The starting design was a 114-residue nanobody (VHH) set against a bacterial YopX domain-containing protein. No experimental data stand behind the structures or binding outcomes described here; all are predictions. Both chains are numbered sequentially, without an antibody numbering scheme.

Target sequence: MANSENEPELILEHSIIDEYGNRVSQVIWRVPKSEDKPHGYKYSLAYIVDNERVIGYDNAEGKDDHRHYAGKVQPYEFKGIRLLTIDFMNDIYSYWEKHGEEENTKDRG

Starting nanobody: QVQLVESGGGLVQVGGSLRLSCVVSGSTLGGGSMGWYRQAPGKRREMVADIFSSGDAFYAGSVKGRFTISRDNAKKTSYLQMNNVKPEDTGVYYCRLDNAYDYWGQGTQVTVSS

Backbone model:
């Protein structure tokens, strides 16, 4: 029987530099369910390029689940931590494909 | 019991510099990130800078290149170095500790005058 329901638990902490020299950071906590966090998770996922967060997923206090992408902030429908991390990595792949194409064009140009 | 206390706010001339400090007491940092947010009258609180426990940092586009966040984990302190300040930097600056929970300071006023 789990006996830590009221204690926060760090369930994911992963921070690396990818092949382009950019920071990929993922921090996820299990927290007691509350009105602010009804699904019981506190998270902060960030992709940092040139000292800016170009992609982010977080649910900071007083802010619902939301996604930062392409300079826009949007509501995010949380469907579990597995899908959260997949959505985050897919955004990074999409960012890489778009900006990789632009860099190749400039180099030829 | 957790308290975040900002200091170093005040009046600064356009183009000048100011250094803010935030000391955490009543808890360990817990591997959490530390950040600075600001709020101008009638506007929403916005992220200014954030720094991971690793020391890696990121910034709002409006302050990148002008502001630098740093942290001293032994002193449980974060710093925001504000250089080349602009009138739009005026506001109340809040310190944040982000671990399992969000903790906020009471804020320190920064006013940029010409």
């Amino acid at each position: 029987m789990a006996n830590s329901e009221n204690e926060p638990e760090l369930i994911l902490e992963h921070s690396i530099i990818d092949e382009y020299g950019n920071r990929v950071s993922q921090v996820i906590w299990r927290v007691p369910k509350s009105e602010d966090k009804p699904h019981g998770y506190k998270y902060s996922l960030a992709y940092i390029v040139d000292n800016e967060r170009v992609i982010g997923y977080d649910n900071a206090e007083g802010k619902d689940d939301h996604r930062h992408y392409a300079g826009k902030v949007q509501p995010y429908e949380f469907k579990g931590i597995r899908l959260l991390t997949i959505d985050f990595m897919n955004d990074i792949y999409s960012y890489w494909e778009k900006h990789g194409e632009e860099e190749n064009t400039k180099d030829r140009g | 019991q957790v308290q975040l206390v900002e200091s170093g706010g005040g009046l600064v001339q356009v183009g000048g510099s100011l250094r803010l400090s935030c000391v955490v007491s009543g808890s360990t940092l817990g591997g959490g990130s530390m950040g600075w947010y600001r709020q101008a009258p009638g506007k929403r609180r916005e992220m200014v800078a954030d720094i991971f426990s690793s020391g890696d940092a990121f910034y709002a586009g409006s302050v990148k290149g002008r502001f630098t966040i740093s942290r001293d984990n032994a002193k449980k302190t974060s710093y925001l170095q504000m250089n080349n300040v602009k009138p739009e930097d005026t506001g109340v600056y809040y310190c944040r500790l982000d671990n399992a929970y969000d903790y906020w300071g009471q804020g320190t006023q920064v006013t940029v005058s010409s």

The binder's CDR2 lay across the target's strands. Its F52 rested on target S25 and A46, D56 formed a salt bridge with R23, and F58 lay against I48, E52 and R53. Binder Y59 made a backbone hydrogen bond with target N51, while framework K64 reached D50 and E52. In CDR3, A100 touched target P8 and W29, and Y101 also met P8. Binder D98, N99 and D102 gathered around target K42, with R96 nearby. Each candidate was built from the best design so far, the current lead, and compared with it.

With S to D at position 53 and F to Y at position 58, both in CDR2, predicted binding came out stronger than for the starting design. Y58 kept the ring's contacts with target I48, E52 and R53 and added a hydrogen bond to R53. D53 brought a negative charge near target E13, which the serine had only grazed. The tyrosine therefore seemed the likelier source of the gain, though it was not tested alone. This candidate became the current lead.

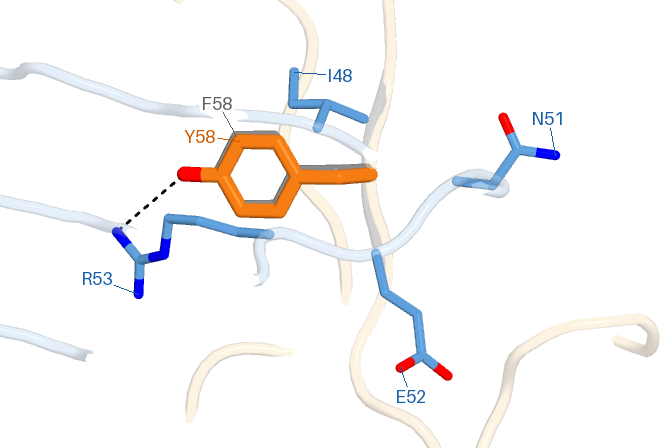
F to Y at binder position 58 beside target I48, N51, E52 and R53, with the old side chain gray, the new one orange and target residues blue. In every panel, a dashed line is a polar contact in that particular model; the text goes by what most predictions agree on, which may be fewer bonds.

Changing Y to N at position 58 in CDR2 and D to Q at position 102 in CDR3 probably left the binder holding the target far less tightly. No reliable pose emerged, so the new contacts were unknown. The mutations removed both the ring lying on target I48 and a salt bridge to K42, and their effects could not be separated. The candidate was dropped.

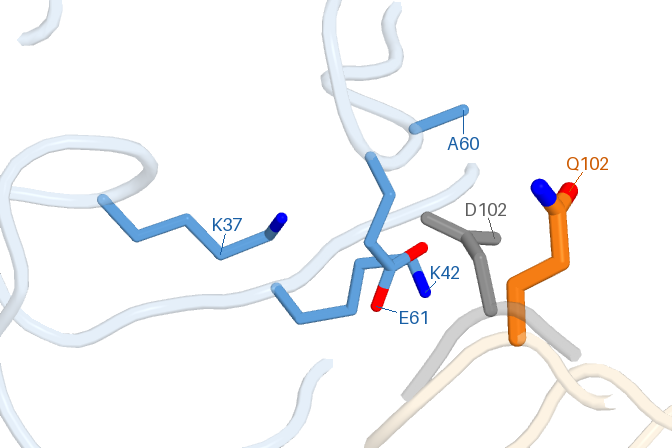
D to Q at binder position 102, with target K37, K42, A60 and E61.

In CDR2, D to Y at position 56 with A to H at position 57 was predicted to reduce affinity. Y56 lay against target R23 and I48 but could not form the aspartate's salt bridge to R23. H57, like the alanine, hardly met the target. Binder D102 found a new salt bridge with target K37, but the lost charge pairing at R23 plausibly mattered more. The current lead stayed.

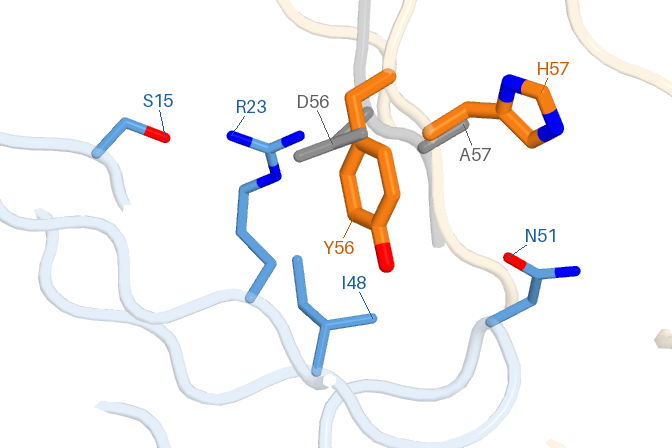
D to Y at binder position 56 and A to H at 57, with target S15, R23, I48 and N51.

Within the binder, F to H at position 52 in CDR2 and Y to L at position 101 in CDR3 greatly decreased modelled affinity. In the current lead, F52 covered target S25, A46 and I48, and Y101 rested on P8. Histidine is smaller and more polar than phenylalanine, and leucine offers proline no flat ring. Either could have hurt, but the candidate could not be placed with confidence and was set aside.

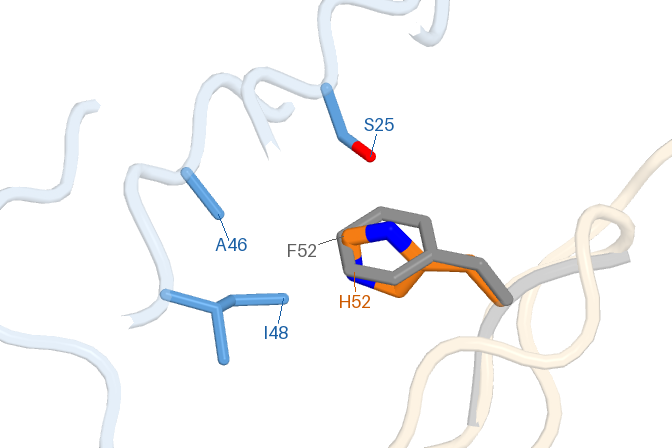
F to H at binder position 52, laid onto the earlier design's pose, with target S25, A46 and I48.

With A to T at position 57 and Y to F at position 58, predicted binding came out far weaker, and the pose was uncertain. Returning to phenylalanine removed the hydroxyl available to bond with target R53, while threonine added a branched side chain where alanine had only brushed I48 and N51. The starting design had also carried F58, so the missing hydroxyl seemed an incomplete explanation. Neither mutation was kept.

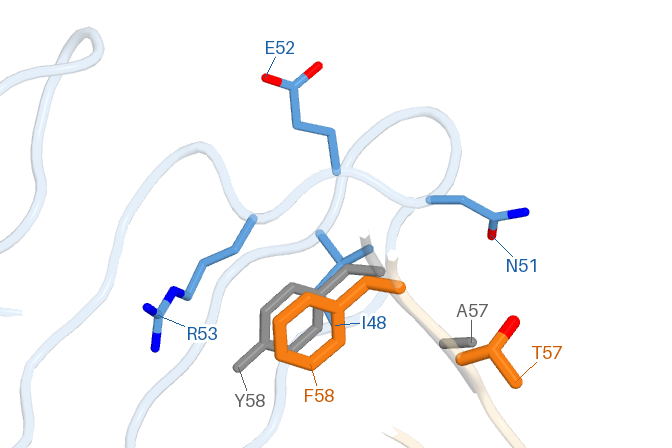
Y to F at binder position 58 and A to T at 57, with target I48, N51, E52 and R53.

D to S at position 56 in CDR2, paired with R to G at position 96 in CDR3, probably loosened binding greatly. The model gave no dependable arrangement of the complex. Serine could not replace the charge that paired with target R23. Binder R96 had scarcely reached target A60, although a glycine there might have unsettled the base of the loop. The current lead was unchanged.

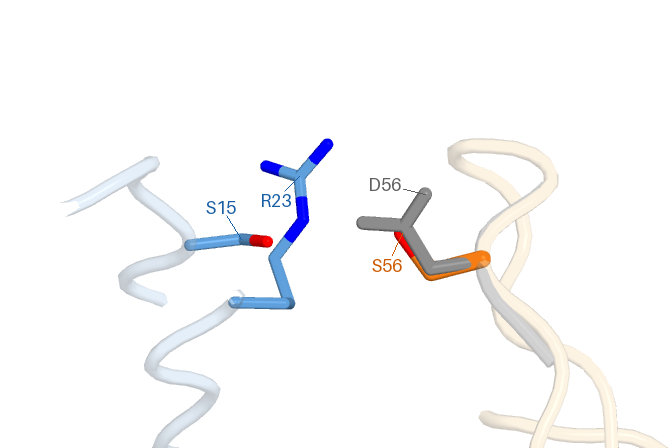
D to S at binder position 56, laid onto the earlier design's pose, with target S15 and R23.

In CDR3, D to N at position 98 with D to V at position 102 was predicted to enhance affinity. Both aspartates had formed salt bridges with target K42, but D102 also sat close to the negative E61. N98 held K42 through a hydrogen bond, V102 lay against A60 and E61 without that repulsion, and binder N99 gained contact with target W29. Relief of crowded negative charge may have outweighed the lost salt bridges. This candidate became the current lead.

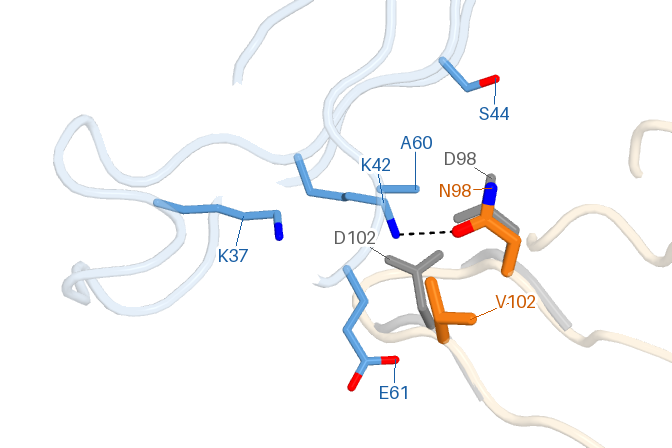
D to V at binder position 102 and D to N at 98, with target K37, K42, S44, A60 and E61.

Together, D to T at position 53 in CDR2 and N to G at position 99 in CDR3 increased computed affinity. Threonine removed the negative charge beside target E13. G99 gave up the contact with target W29 but kept the backbone hydrogen bond to K42. CDR1 also engaged, with binder L29 meeting target P8 and the G32 backbone bonding to E13. Less repulsion and a more flexible CDR3 may both have helped, and the pair was carried forward as the current lead.

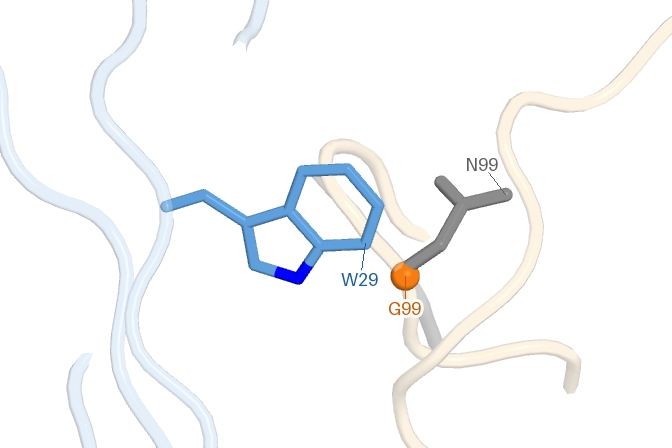
N to G at binder position 99, with target W29.

With A to V at position 100 and Y to E at position 101, both in CDR3, predicted binding came out far weaker. A100 had fitted against target P8 and W29, with Y101 also on P8. Valine may have been too bulky, and glutamate put a charge where a ring had covered a nonpolar residue. Without a trustworthy pose these remained guesses, and the candidate was dropped.

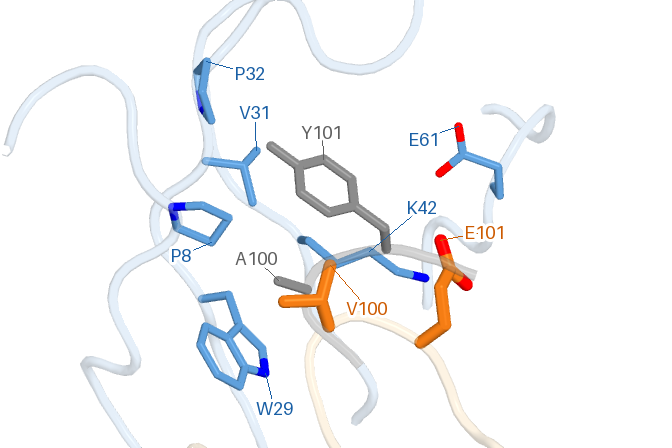
A to V at binder position 100 and Y to E at 101, with target P8, W29, V31, P32, K42 and E61.

In CDR2, D to N at position 56 and Y to V at position 58 probably left the binder far more weakly attached. By now D56 was hydrogen bonding to target S15 and S25 as well as pairing with R23. N56 bonded to S15 and R23 but lost the salt bridge and the link to S25. V58 still touched target I48 and R53, without the hydrogen bond to R53. Similar shape at 56 and nonpolar contact at 58 were apparently not enough together, and the current lead stood.

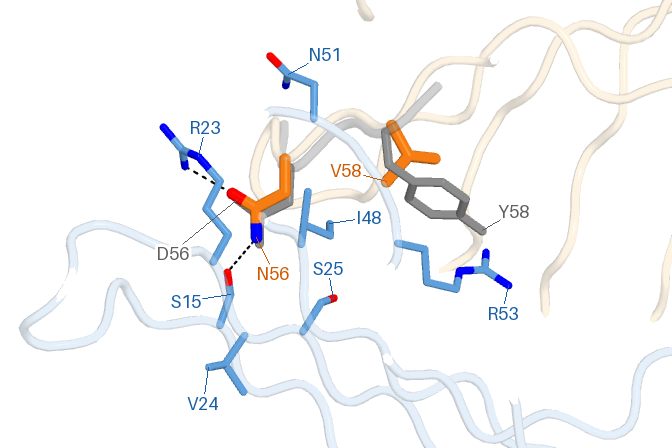
D to N at binder position 56 and Y to V at 58, with target S15, R23, V24, S25, I48, N51 and R53.

G to D at position 32 in CDR1, combined with D to Y at position 56, was predicted to reduce affinity sharply. D32 lost the backbone bond to target E13 and only skimmed W29. Y56 again lay on R23 and I48, giving up the aspartate's salt bridge and hydrogen bonds, and binder Y58 lost its bond to R53. Added bulk seemed a poor substitute for those polar contacts. The candidate was not kept.

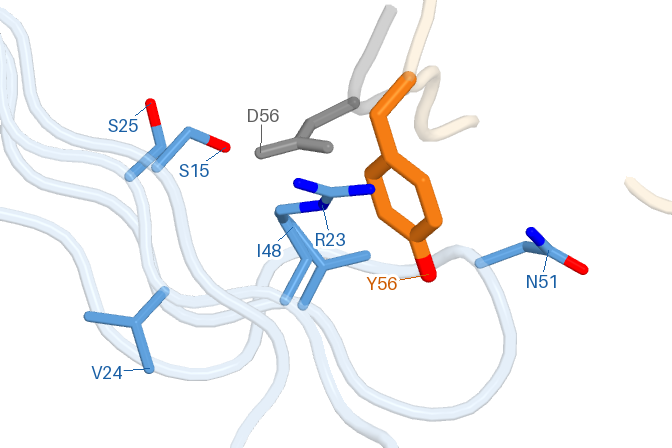
D to Y at binder position 56, with target S15, R23, V24, S25, I48 and N51.

Changing F to T at position 52 and R to F at position 96 greatly decreased modelled affinity. The F52 ring had spanned target S25, V27 and A46, whereas threonine hardly reached S25, and F96 made no lasting contact. Hydrogen bonds from binder G32, D56 and Y58 also disappeared, suggesting that the ring had helped seat the surrounding interface. The current lead remained.

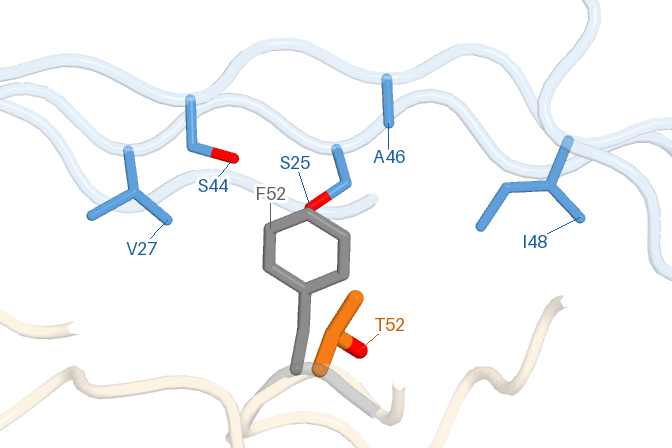
F to T at binder position 52, with target S25, V27, S44, A46 and I48.

With F to I at position 52 and T to R at position 53, predicted binding came out weaker. I52 met target R23 and I48 instead of the patch the ring had covered. R53 of the binder gained a salt bridge with target E13, but G32 lost its bond to that residue and D56 lost those to S15 and S25. The new charge pair apparently did not repay these losses, and both mutations were discarded.

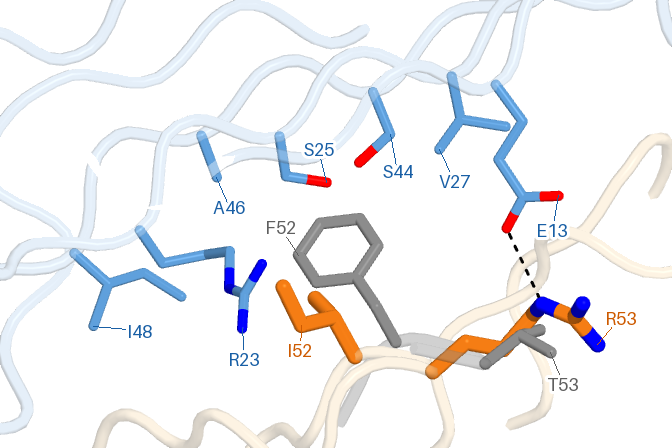
F to I at binder position 52 and T to R at 53, with target E13, R23, S25, V27, S44, A46 and I48.

G to H at position 30 in CDR1 and F to S at position 52 probably weakened binding by a wide margin. H30 settled against target W29, and binder R96 gained a salt bridge with E61. Serine, however, made no persistent contact, and binder G32, D56 and Y58 again lost hydrogen bonds. Gains elsewhere did not seem to compensate for uncovering target V27 and A46, so the current lead stayed.

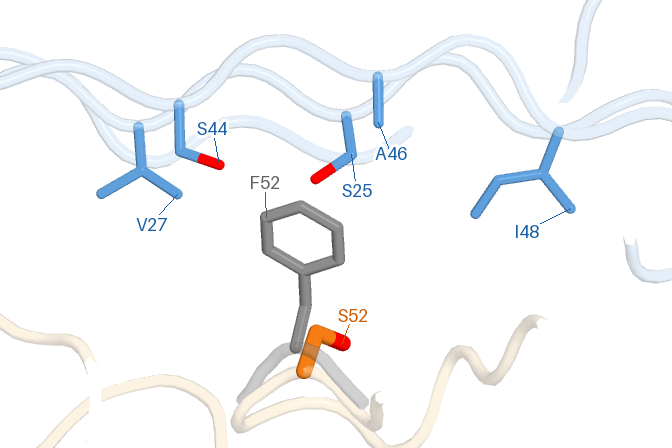
F to S at binder position 52, with target S25, V27, S44, A46 and I48.

F to N at position 52 with N to S at position 98 was predicted to reduce affinity greatly. S98 preserved a hydrogen bond to target K42, while N52 left the ring's patch and only brushed S15. The same bonds from binder G32, D56 and Y58 were lost, pointing to position 52 as the likelier cause. The candidate was set aside.

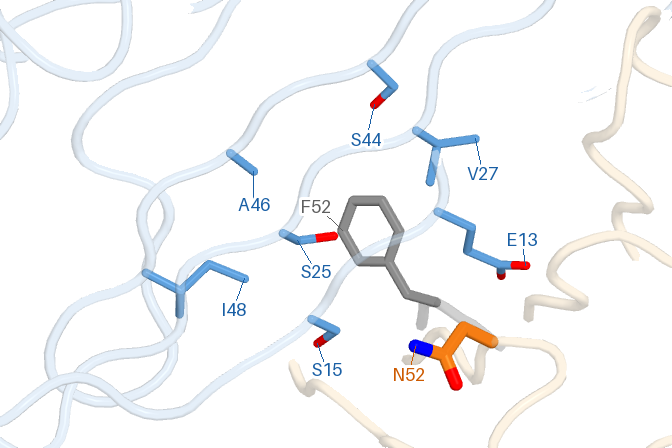
F to N at binder position 52, with target E13, S15, S25, V27, S44, A46 and I48.

Within the binder, F to Y at position 52 and Y to W at position 101 greatly decreased computed affinity. Y52 kept the ring's contacts and added a hydrogen bond to target S44, while W101 extended from P8 to P32 and E61. Binder G32 lost its bond to E13, and K64 its salt bridge to D50. A buried hydroxyl might have shifted the fit, but the contacts did not explain so large a drop. Neither mutation was kept.

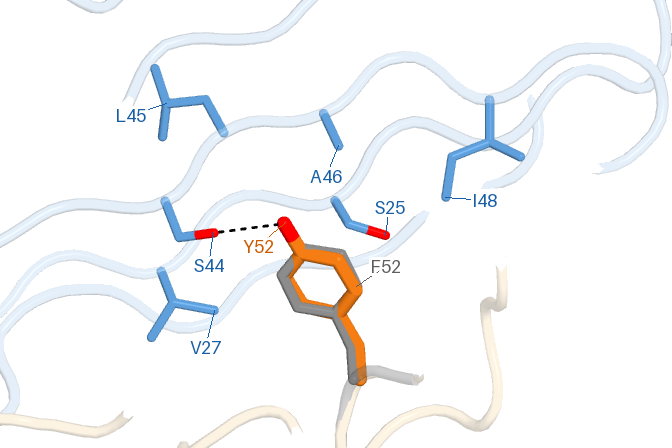
F to Y at binder position 52, with target S25, V27, S44, L45, A46 and I48.

With Y to P at position 58 and G to S at position 99, predicted binding came out far weaker. P58 touched target I48 and E52 but no longer reached R53, while S99 retained the backbone bond to K42. Binder L29 and G32 lost their target contacts, and F52 slipped off V27. Proline may have distorted CDR2, or serine restricted CDR3. The current lead was retained.

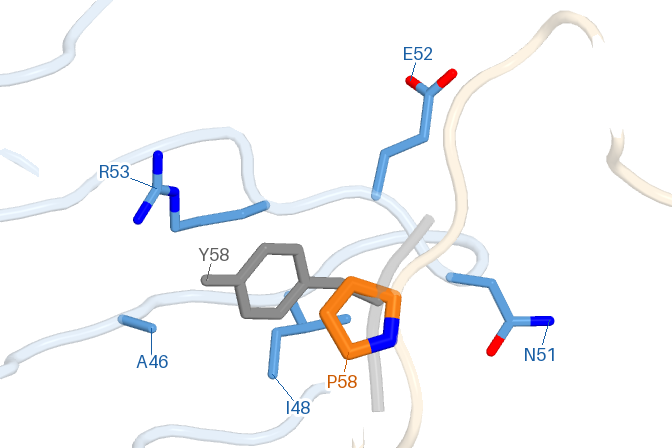
Y to P at binder position 58, with target A46, I48, N51, E52 and R53.

Y to N at position 59 in CDR2 and Y to W at position 101 probably left the binder holding the target about as tightly. N59 lost the snug contact with target N51 but kept the backbone hydrogen bond, and W101 covered both P8 and P32. Unless opposing effects cancelled, both positions tolerated these changes, which cast more suspicion on Y52 in the earlier tryptophan candidate. With no clear gain, the current lead stayed.

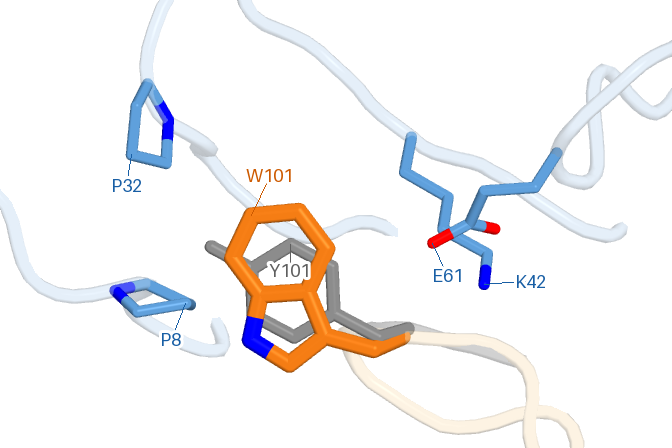
Y to W at binder position 101, with target P8, P32, K42 and E61.

A to W at position 57 with N to D at position 98 was predicted to reduce affinity. W57 gained a hydrogen bond to target N51 and D98 restored a salt bridge with K42, yet binder G32 lost its bond to E13. The local gains did not account for the result, though the large tryptophan may have displaced the binder. This candidate was also dropped.

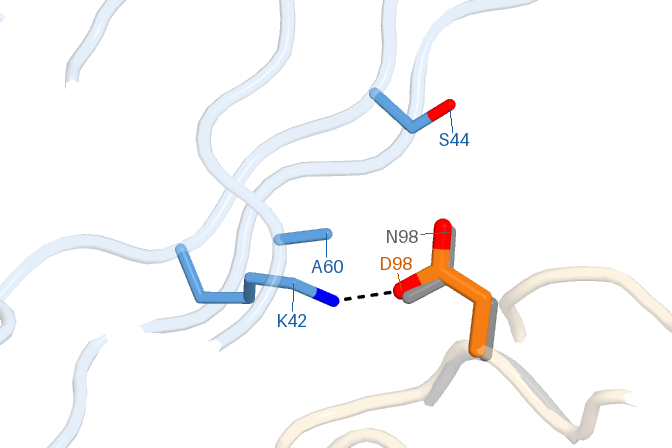
N to D at binder position 98, with target K42, S44 and A60.

The best design overall differed from the start by S to T at position 53, F to Y at 58, D to N at 98, N to G at 99 and D to V at 102. It was predicted to bind far better than the starting design, with a confidently modelled interface.

Final nanobody: QVQLVESGGGLVQVGGSLRLSCVVSGSTLGGGSMGWYRQAPGKRREMVADIFTSGDAYYAGSVKGRFTISRDNAKKTSYLQMNNVKPEDTGVYYCRLNGAYVYWGQGTQVTVSS

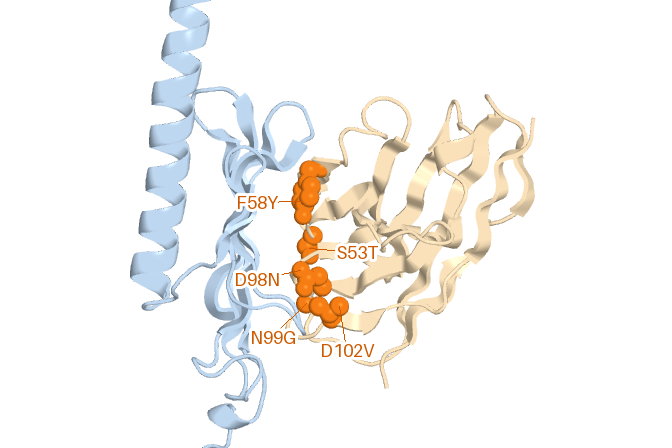
The whole final complex, with the target pale blue, the binder pale orange and side chains that differ from the start as orange spheres.

Mutations were always made in pairs, so preferences at single positions remain inferences. The predictions favored an interface anchored in CDR2: phenylalanine at 52 over target S25, V27 and A46, aspartate at 56 to pair with R23 and bond to S15 and S25, and tyrosine at 58 to cover I48 and bond to R53. Every candidate that replaced one of these fared worse. Beside them, the backbone at binder position 59 held target N51, and K64 supplied a positive charge for D50 and E52.

In CDR3, the predictions favored a neutral hydrogen-bonding residue at 98 and glycine at 99 for target K42, alanine at 100 and an aromatic ring at 101 against P8, and valine at 102 beside A60 and E61. In CDR1, L29 added contact with P8, and G32 bonded through its backbone to E13, with a small neutral residue nearby at 53. They argued against negative charge near target E13 or E61, larger side chains at binder position 57, and any new contact gained at the cost of the CDR2 anchors.